# Tuning a minibinder against an NTF2 fold immunity protein

The target is an NTF2 fold immunity protein from Epilithonimonas, possibly a single domain of it: MNNETFSEQGSNYPPKPINEAKNAVDIAEDILFNTYGEKNIKRQRPYNLVFQDSYWIINGTKKKAEIGGVFLIILNSKNGKIIKITHGE

The starting design is a 68-residue minibinder: MSEKEEMQAFLEEVKKRFSKLIINAELDGDDGIILFTSKEAAKKFLKAMREELEEKGWRFIVQKLSSN

Here is the predicted structure of the unmutated complex.
Amino acid sequence: MNNETFSEQGSNYPPKPINEAKNAVDIAEDILFNTYGEKNIKRQRPYNLVFQDSYWIINGTKKKAEIGGVFLIILNSKNGKIIKITHGE
Amino acid sequence: MSEKEEMQAFLEEVKKRFSKLIINAELDGDDGIILFTSKEAAKKFLKAMREELEEKGWRFIVQKLSSN
Repeated sequence: MNNETFSEQGSNYPPKPINEAKNAVDIAEDILFNTYGEKNIKRQRPYNLVFQDSYWIINGTKKKAEIGGVFLIILNSKNGKIIKITHGE
Repeated sequence: MSEKEEMQAFLEEVKKRFSKLIINAELDGDDGIILFTSKEAAKKFLKAMREELEEKGWRFIVQKLSSN
């Protein structure tokens, strides 16, 4: 099932940039814990973090033999907005 | 050895052992930041080191990708 979510509430009218990897992970975890469950998301640590073209791209990881999917979240580093949020099966 | 000194020693060991896979490894506050040359490098490292990273409470590893 596709679980795209937009968790931003109220207007943060001035954008809030995300300039550091640790801040991207903090923001991502807040969104992901509320969307997919804290236990489920923490099991996918350590996450893979990529910065590309002003986007933070963050994936969960799992051992090869583990059943179930991992999350993907993409954040715009310039304004903190969610570009994509999904979780595999 | 303090926990911070242990983390620094671990990062130096990791940089040496995986020098072909890692661009840089440093502390940033309480987080160990490991930056890899590629997605495949990060996957290879994680395959080898997942258990130790999990024991240390590691939240993330960083790949460096560019538009070029």

The site centres on the target strand running from Y47 to Q52, which pairs with the binder's third strand. On one side lies a target helix carrying A21, K22, V25, D26 and E29. On the other, target loop residues R45, P46 and T61 to K63 face the binder's second helix. All structures and outcomes here are computed predictions, not laboratory measurements.

## The paired strands

Binder F60 rests against target A21, K22, V25, Y47 and L49, while binder Q63 pairs with the backbone of target L49 and touches V50. Does F60->R + Q63->Y improve affinity?

No, predicted affinity drops sharply, and no reliable complex emerges. Putting a charge into a largely nonpolar patch is a plausible cause, though either mutation could be responsible.

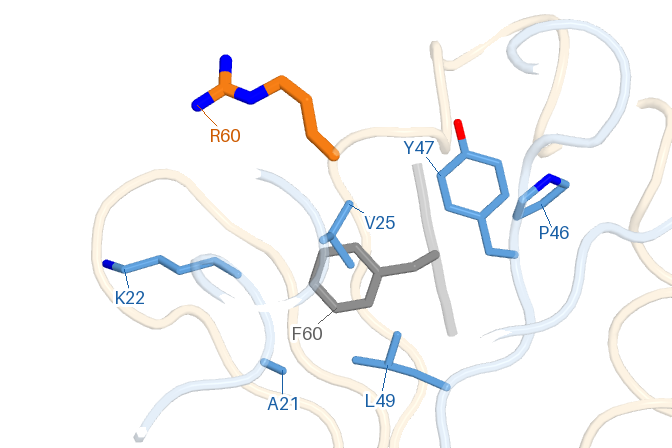
F60->R is overlaid on the earlier pose near target A21, V25, Y47 and L49, with the old side chain gray, the new one orange and target residues blue. Each close-up shows one of several predicted models, with close polar atoms joined by dashes; the discussion ignores those that don't recur across predictions.

Binder R59 forms salt bridges with target D26 and E29, lies against R45 and pairs with Y47. Does R59->E reduce affinity?

Yes, predicted affinity falls steeply. The binder cannot be placed reliably, probably because glutamate repels the acids that arginine attracts.

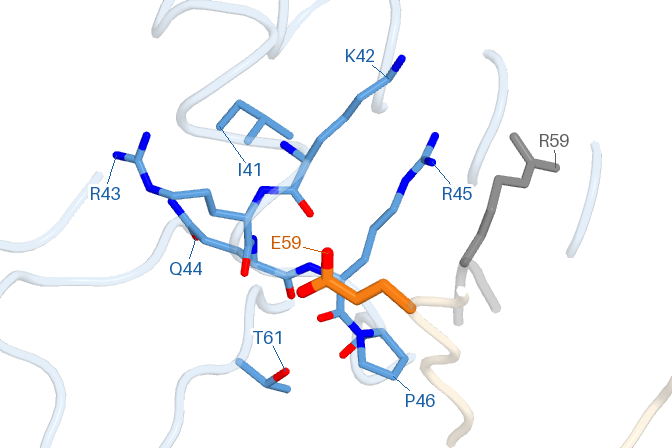
R59->E is overlaid on the earlier pose, with target K42, R43, R45 and P46.

Binder V62 touches target L49, and binder K64 has no stable partner. Is V62->I + K64->E stronger or weaker than the running best?

Stronger, in the prediction, and both mutations are carried forward. The pose shifts: binder I62 makes backbone hydrogen bonds with target Y47, N48 and L49 and touches P46, while binder E64 hydrogen-bonds to target N48. The strands appear to realign, though neither mutation can take sole credit.

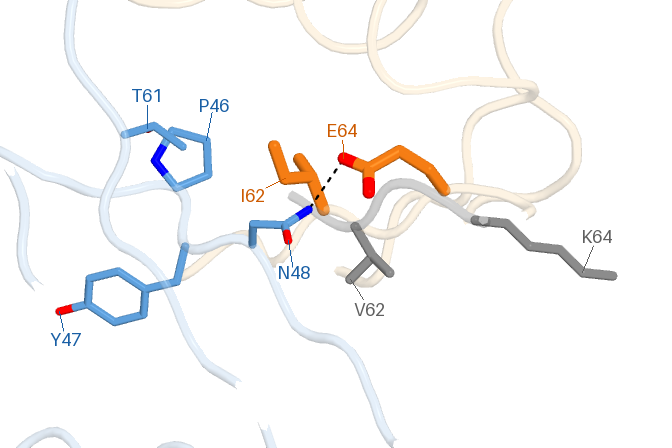
V62->I + K64->E appears near target P46, Y47, N48 and T61, with the old binder overlaid on the new pose.

Binder I62 now pairs with the target strand and leans on its P46 and N48. Can I62->T improve affinity?

No, modelled affinity drops a long way. Binder T62 touches only target L49, and binder R59 and F60 regain contacts from the starting pose. The larger nonpolar isoleucine may be what holds the new alignment.

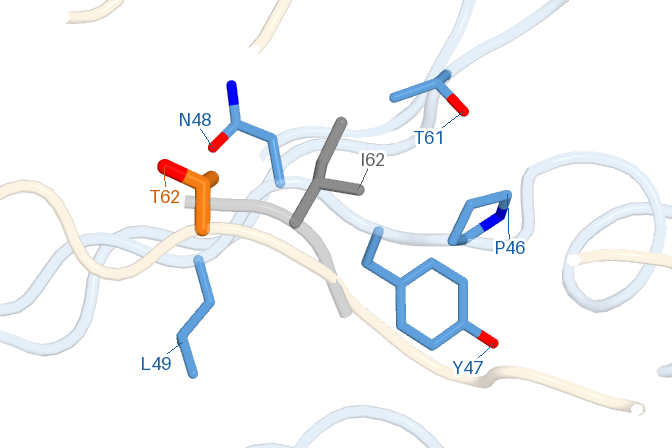
I62->T is shown with target P46, Y47, N48 and L49.

Binder E51 forms a salt bridge with target K63, and binder F60 bonds to target Y47 through the backbone. Does E51->G + F60->Y reduce affinity?

Yes, it is predicted to. Binder Y60 settles against target A21, K22, V25, Y47 and L49 and hydrogen-bonds to the K22 backbone, but the K63 bridge disappears. That loss, or glycine loosening the helix, may matter; tyrosine's own effect is unresolved.

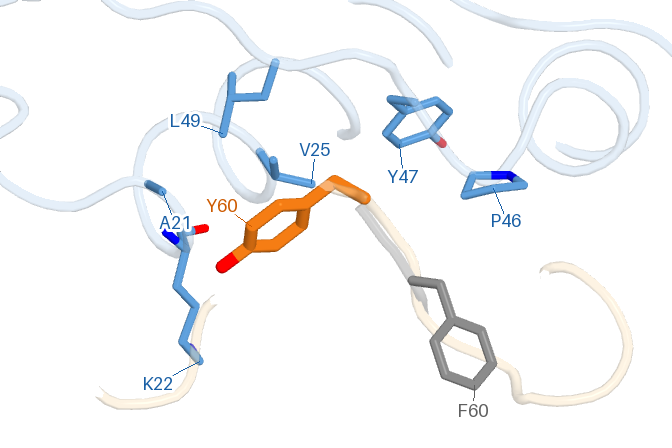
F60->Y is shown with target A21, K22, V25, Y47 and L49.

Binder E64 hydrogen-bonds to target N48, and binder N68 grazes target Q52. Is E64->D + N68->S a stronger or weaker binder?

Much weaker, by prediction, with no dependable bound arrangement. Aspartate may be too short to reach target N48, although the terminal mutation could contribute.

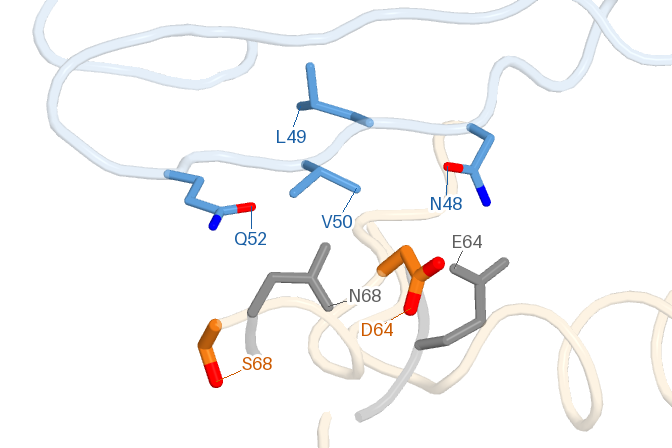
E64->D + N68->S is shown with target N48, L49, V50 and Q52.

Does E64->Q, changing only that partner of target N48, improve affinity?

No, computed affinity drops. Binder Q64 pairs with target L49 and touches V50, but the N48 bond goes, as does a salt bridge from binder D28 to target K22. Glutamine matches glutamate in length, so the end group seems to matter.

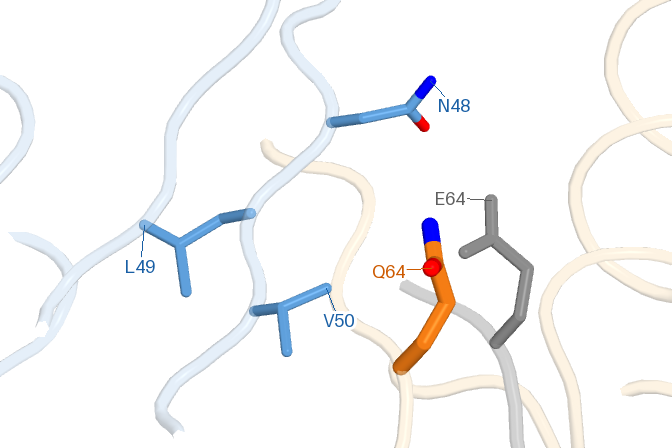
E64->Q is shown with target N48, L49 and V50.

## The second helix and the charged flanks

Binder R50 hydrogen-bonds to target T61 and the R45 backbone, and lies along T61 to K63. Does R50->S reduce affinity?

Yes, the predicted loss is large. Binder S50 keeps no lasting contact, presumably because serine cannot span the gap to these loops.

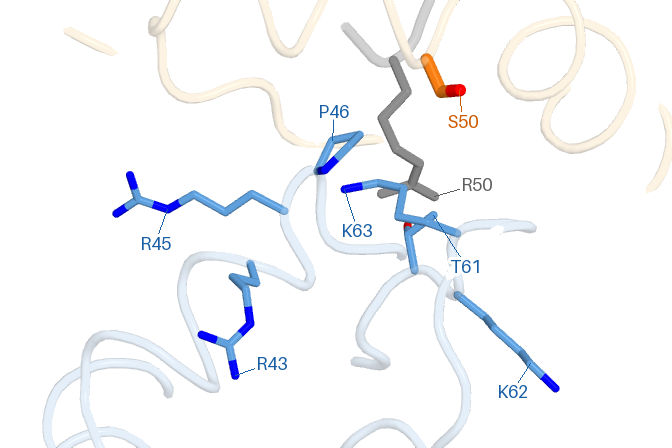
R50->S is shown with target R45, P46, T61, K62 and K63.

Binder R59 still bridges to target D26 and E29, and binder N68 skims target Q52. Is R59->Y + N68->S stronger or weaker than the running best?

Far weaker, in the model, which finds no convincing placement. Losing the salt bridges would explain this and the R59->E result, but N68->S is never tested alone.

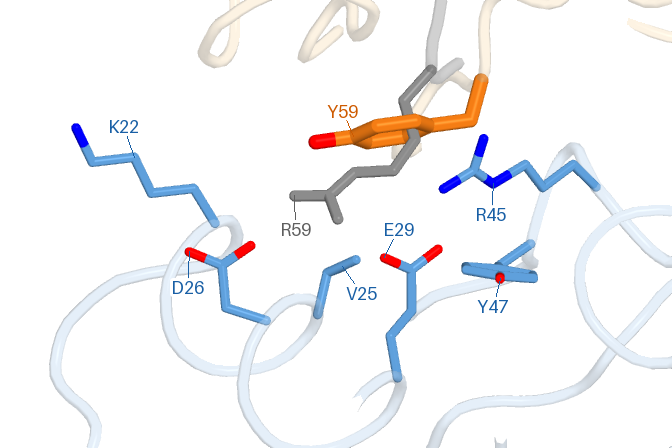
R59->Y is shown with target V25, D26, E29 and R45.

Binder E54 has no consistent contact with the target. Does E54->Q improve affinity?

Yes, predicted affinity improves, and this mutant becomes the running best. Binder Q54 hydrogen-bonds to the backbone of target R43 and R45, and binder R50 gains bonds to the backbone of target R43 and T61. A likely reason is that glutamine can donate hydrogen bonds to carbonyls, which charged glutamate cannot.

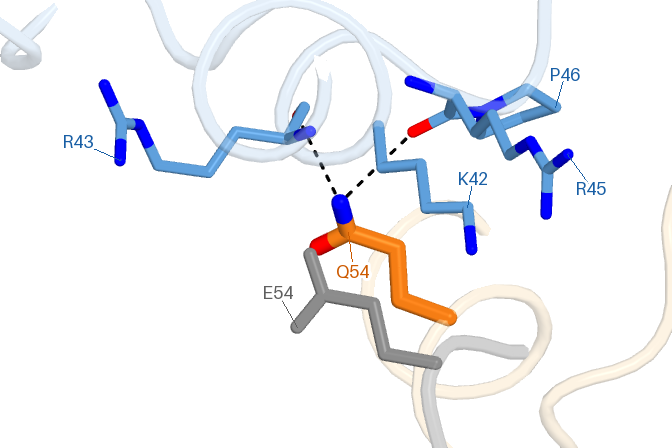
E54->Q is shown with target K42, R43, R45 and P46.

Neighbouring binder E55 also lacks a regular partner. Does E55->K reduce affinity?

No, expected affinity stays about the same, and the mutation is not kept. Lysine finds no partner either, which probably explains why reversing the charge matters little.

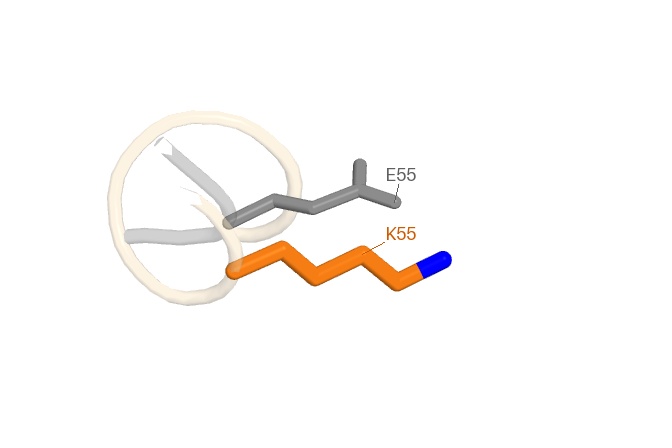
E55->K is shown with no target residue near enough to draw.

## Side chains along the strand and helix

In the running best, binder Q63 lies against target L49. Is Q63->L stronger or weaker?

Much weaker, according to the prediction. Leucine still touches target L49, and although contacts shift elsewhere, they do not clearly explain so large a loss.

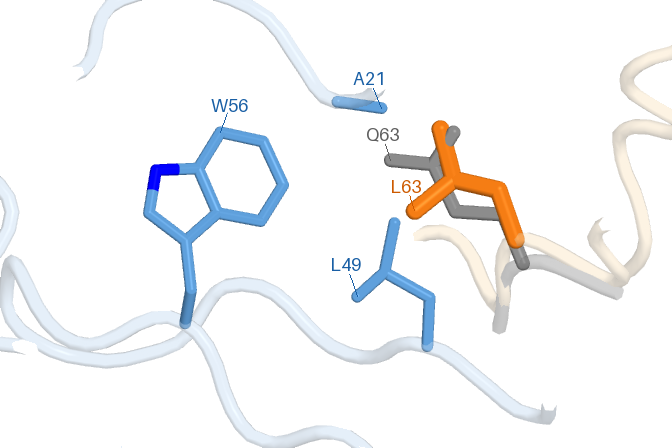
Q63->L is shown with target A21, L49 and W56.

Binder I61 nestles against target V25 and L49. Does I61->L improve affinity?

No, modelled affinity is steady, so isoleucine stays. Leucine meets target V25 and Y47, suggesting that this patch accepts either nonpolar shape.

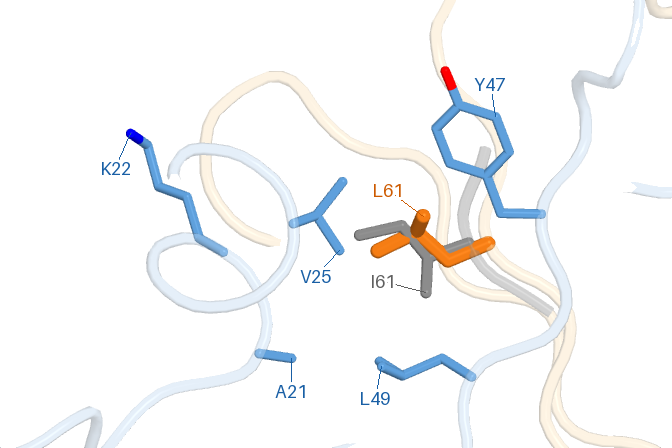
I61->L is shown with target V25, Y47 and L49.

Binder D28 touches target K22 near the like-charged E20. Binder R50 hydrogen-bonds to target R43 and T61 and touches K62. Does D28->Q + R50->L reduce affinity?

No, predicted affinity is about level, and the running best stands. Binder Q28 only brushes the target, while L50 sits against target P46 and T61. Leucine may replace hydrogen bonds with nonpolar contact that serine cannot supply, or D28->Q may offset a loss.

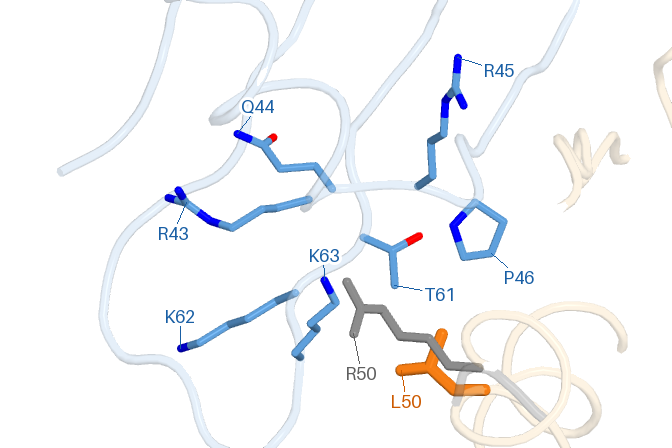
R50->L is shown with target R43, P46, T61 and K62.

Binder E64 at this stage pairs with the backbone of target L49 and touches V50. Is E64->R stronger or weaker than the running best?

Stronger, as computed, and it is carried forward. Arginine keeps the same contacts, while binder R50 gains contact with target P46 and T61. The interface may settle more closely, but the local contacts do not explain the gain.

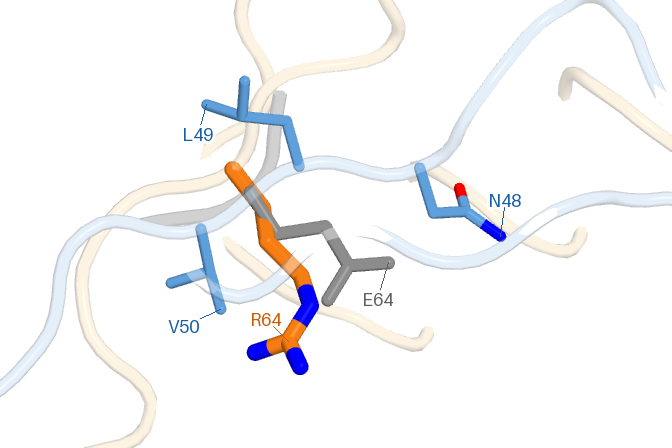
E64->R is shown with target N48, L49 and V50.

Binder L46 lightly brushes target P46, N48 and T61, and binder R64 meets target L49 and V50. Does L46->R + R64->K improve affinity?

No, predicted affinity drops sharply. Binder R46 hydrogen-bonds to target N48 and presses against P46 and T61, but binder K64 loses its backbone bond to target L49, and binder I62 its bond to target Y47. Disturbed strand pairing is the likely cost, from either mutation or both.

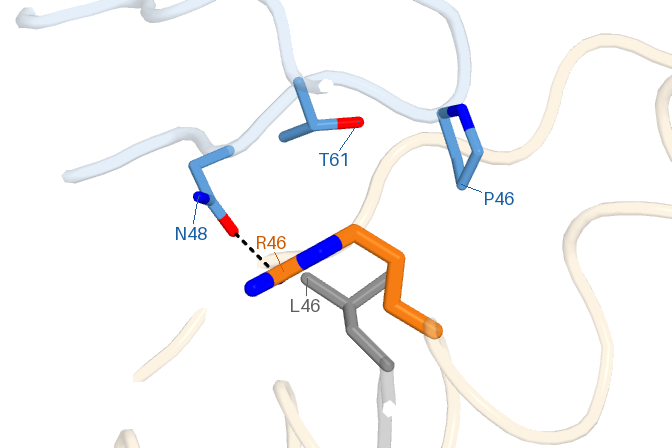
L46->R is shown with target P46, N48 and T61.

## The binder's second strand

Binder D31 just reaches target K22, and binder I33 has no persistent contact. Does D31->N + I33->E reduce affinity?

No, computed affinity is essentially unchanged, and neither mutation is kept. Both new residues graze target K22, and binder E33 also skims target A21, probably too lightly to matter.

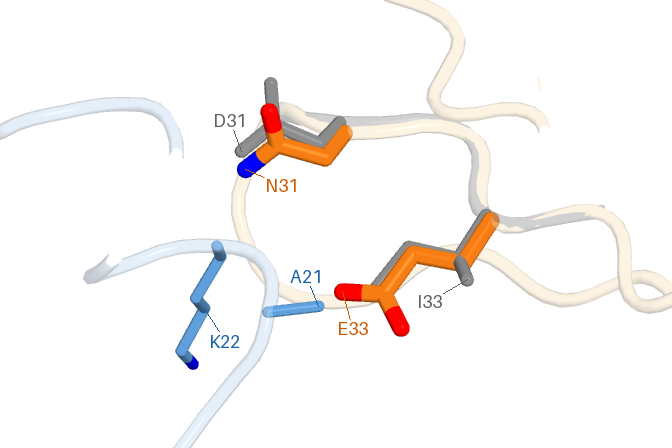
D31->N + I33->E is shown with target A21 and K22.

Is I33->T, at that same unengaged binder position, stronger or weaker than the running best?

Neither: it is predicted to be about on par, so isoleucine remains. Threonine also stays clear of the target, consistent with a position outside the main interface.

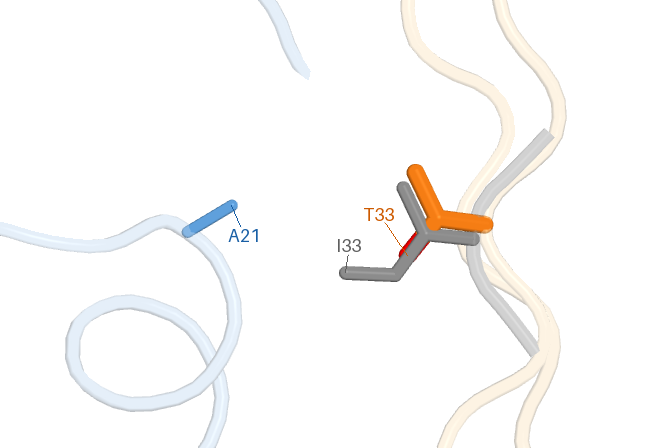
I33->T is shown with target A21.

## The interface as a whole

The best design overall carries V62->I + E54->Q + K64->R, with position 64 passing through glutamate, and is predicted to bind far better than the start: MSEKEEMQAFLEEVKKRFSKLIINAELDGDDGIILFTSKEAAKKFLKAMREELQEKGWRFIIQRLSSN

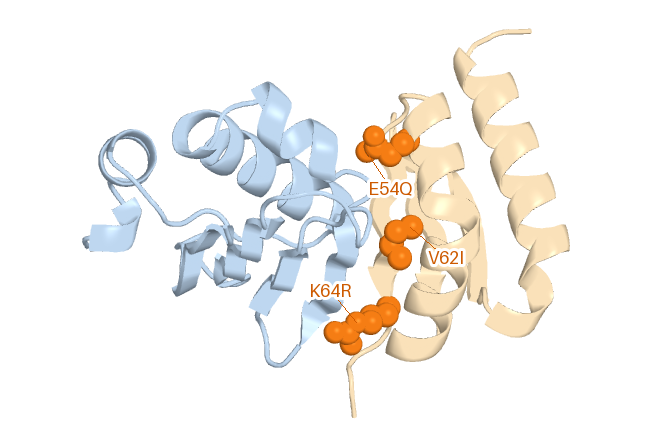
The final complex shows the target in pale blue, the binder in pale orange and side chains that differ from the start as orange spheres.

The predictions favor a binder strand paired with target Y47 and L49 through binder positions 62 and 64. They prefer isoleucine at 62, glutamine over leucine at 63, and arginine at 64. Either isoleucine or leucine at binder position 61 covers target V25.

On the flanks, they favor arginine at binder position 59 facing target D26 and E29, and glutamine at 54 bonding to the backbone of target R43 and R45. Binder position 50 appears to need enough reach to meet target P46 and T61, which arginine provides and leucine may. Binder positions 31, 33 and 55 tolerate the changes tried.

The predictions argue against an acid at binder position 59, serine at 50, threonine at 62 and glutamine at 64, and suggest avoiding new side-chain contacts that come at the expense of strand pairing.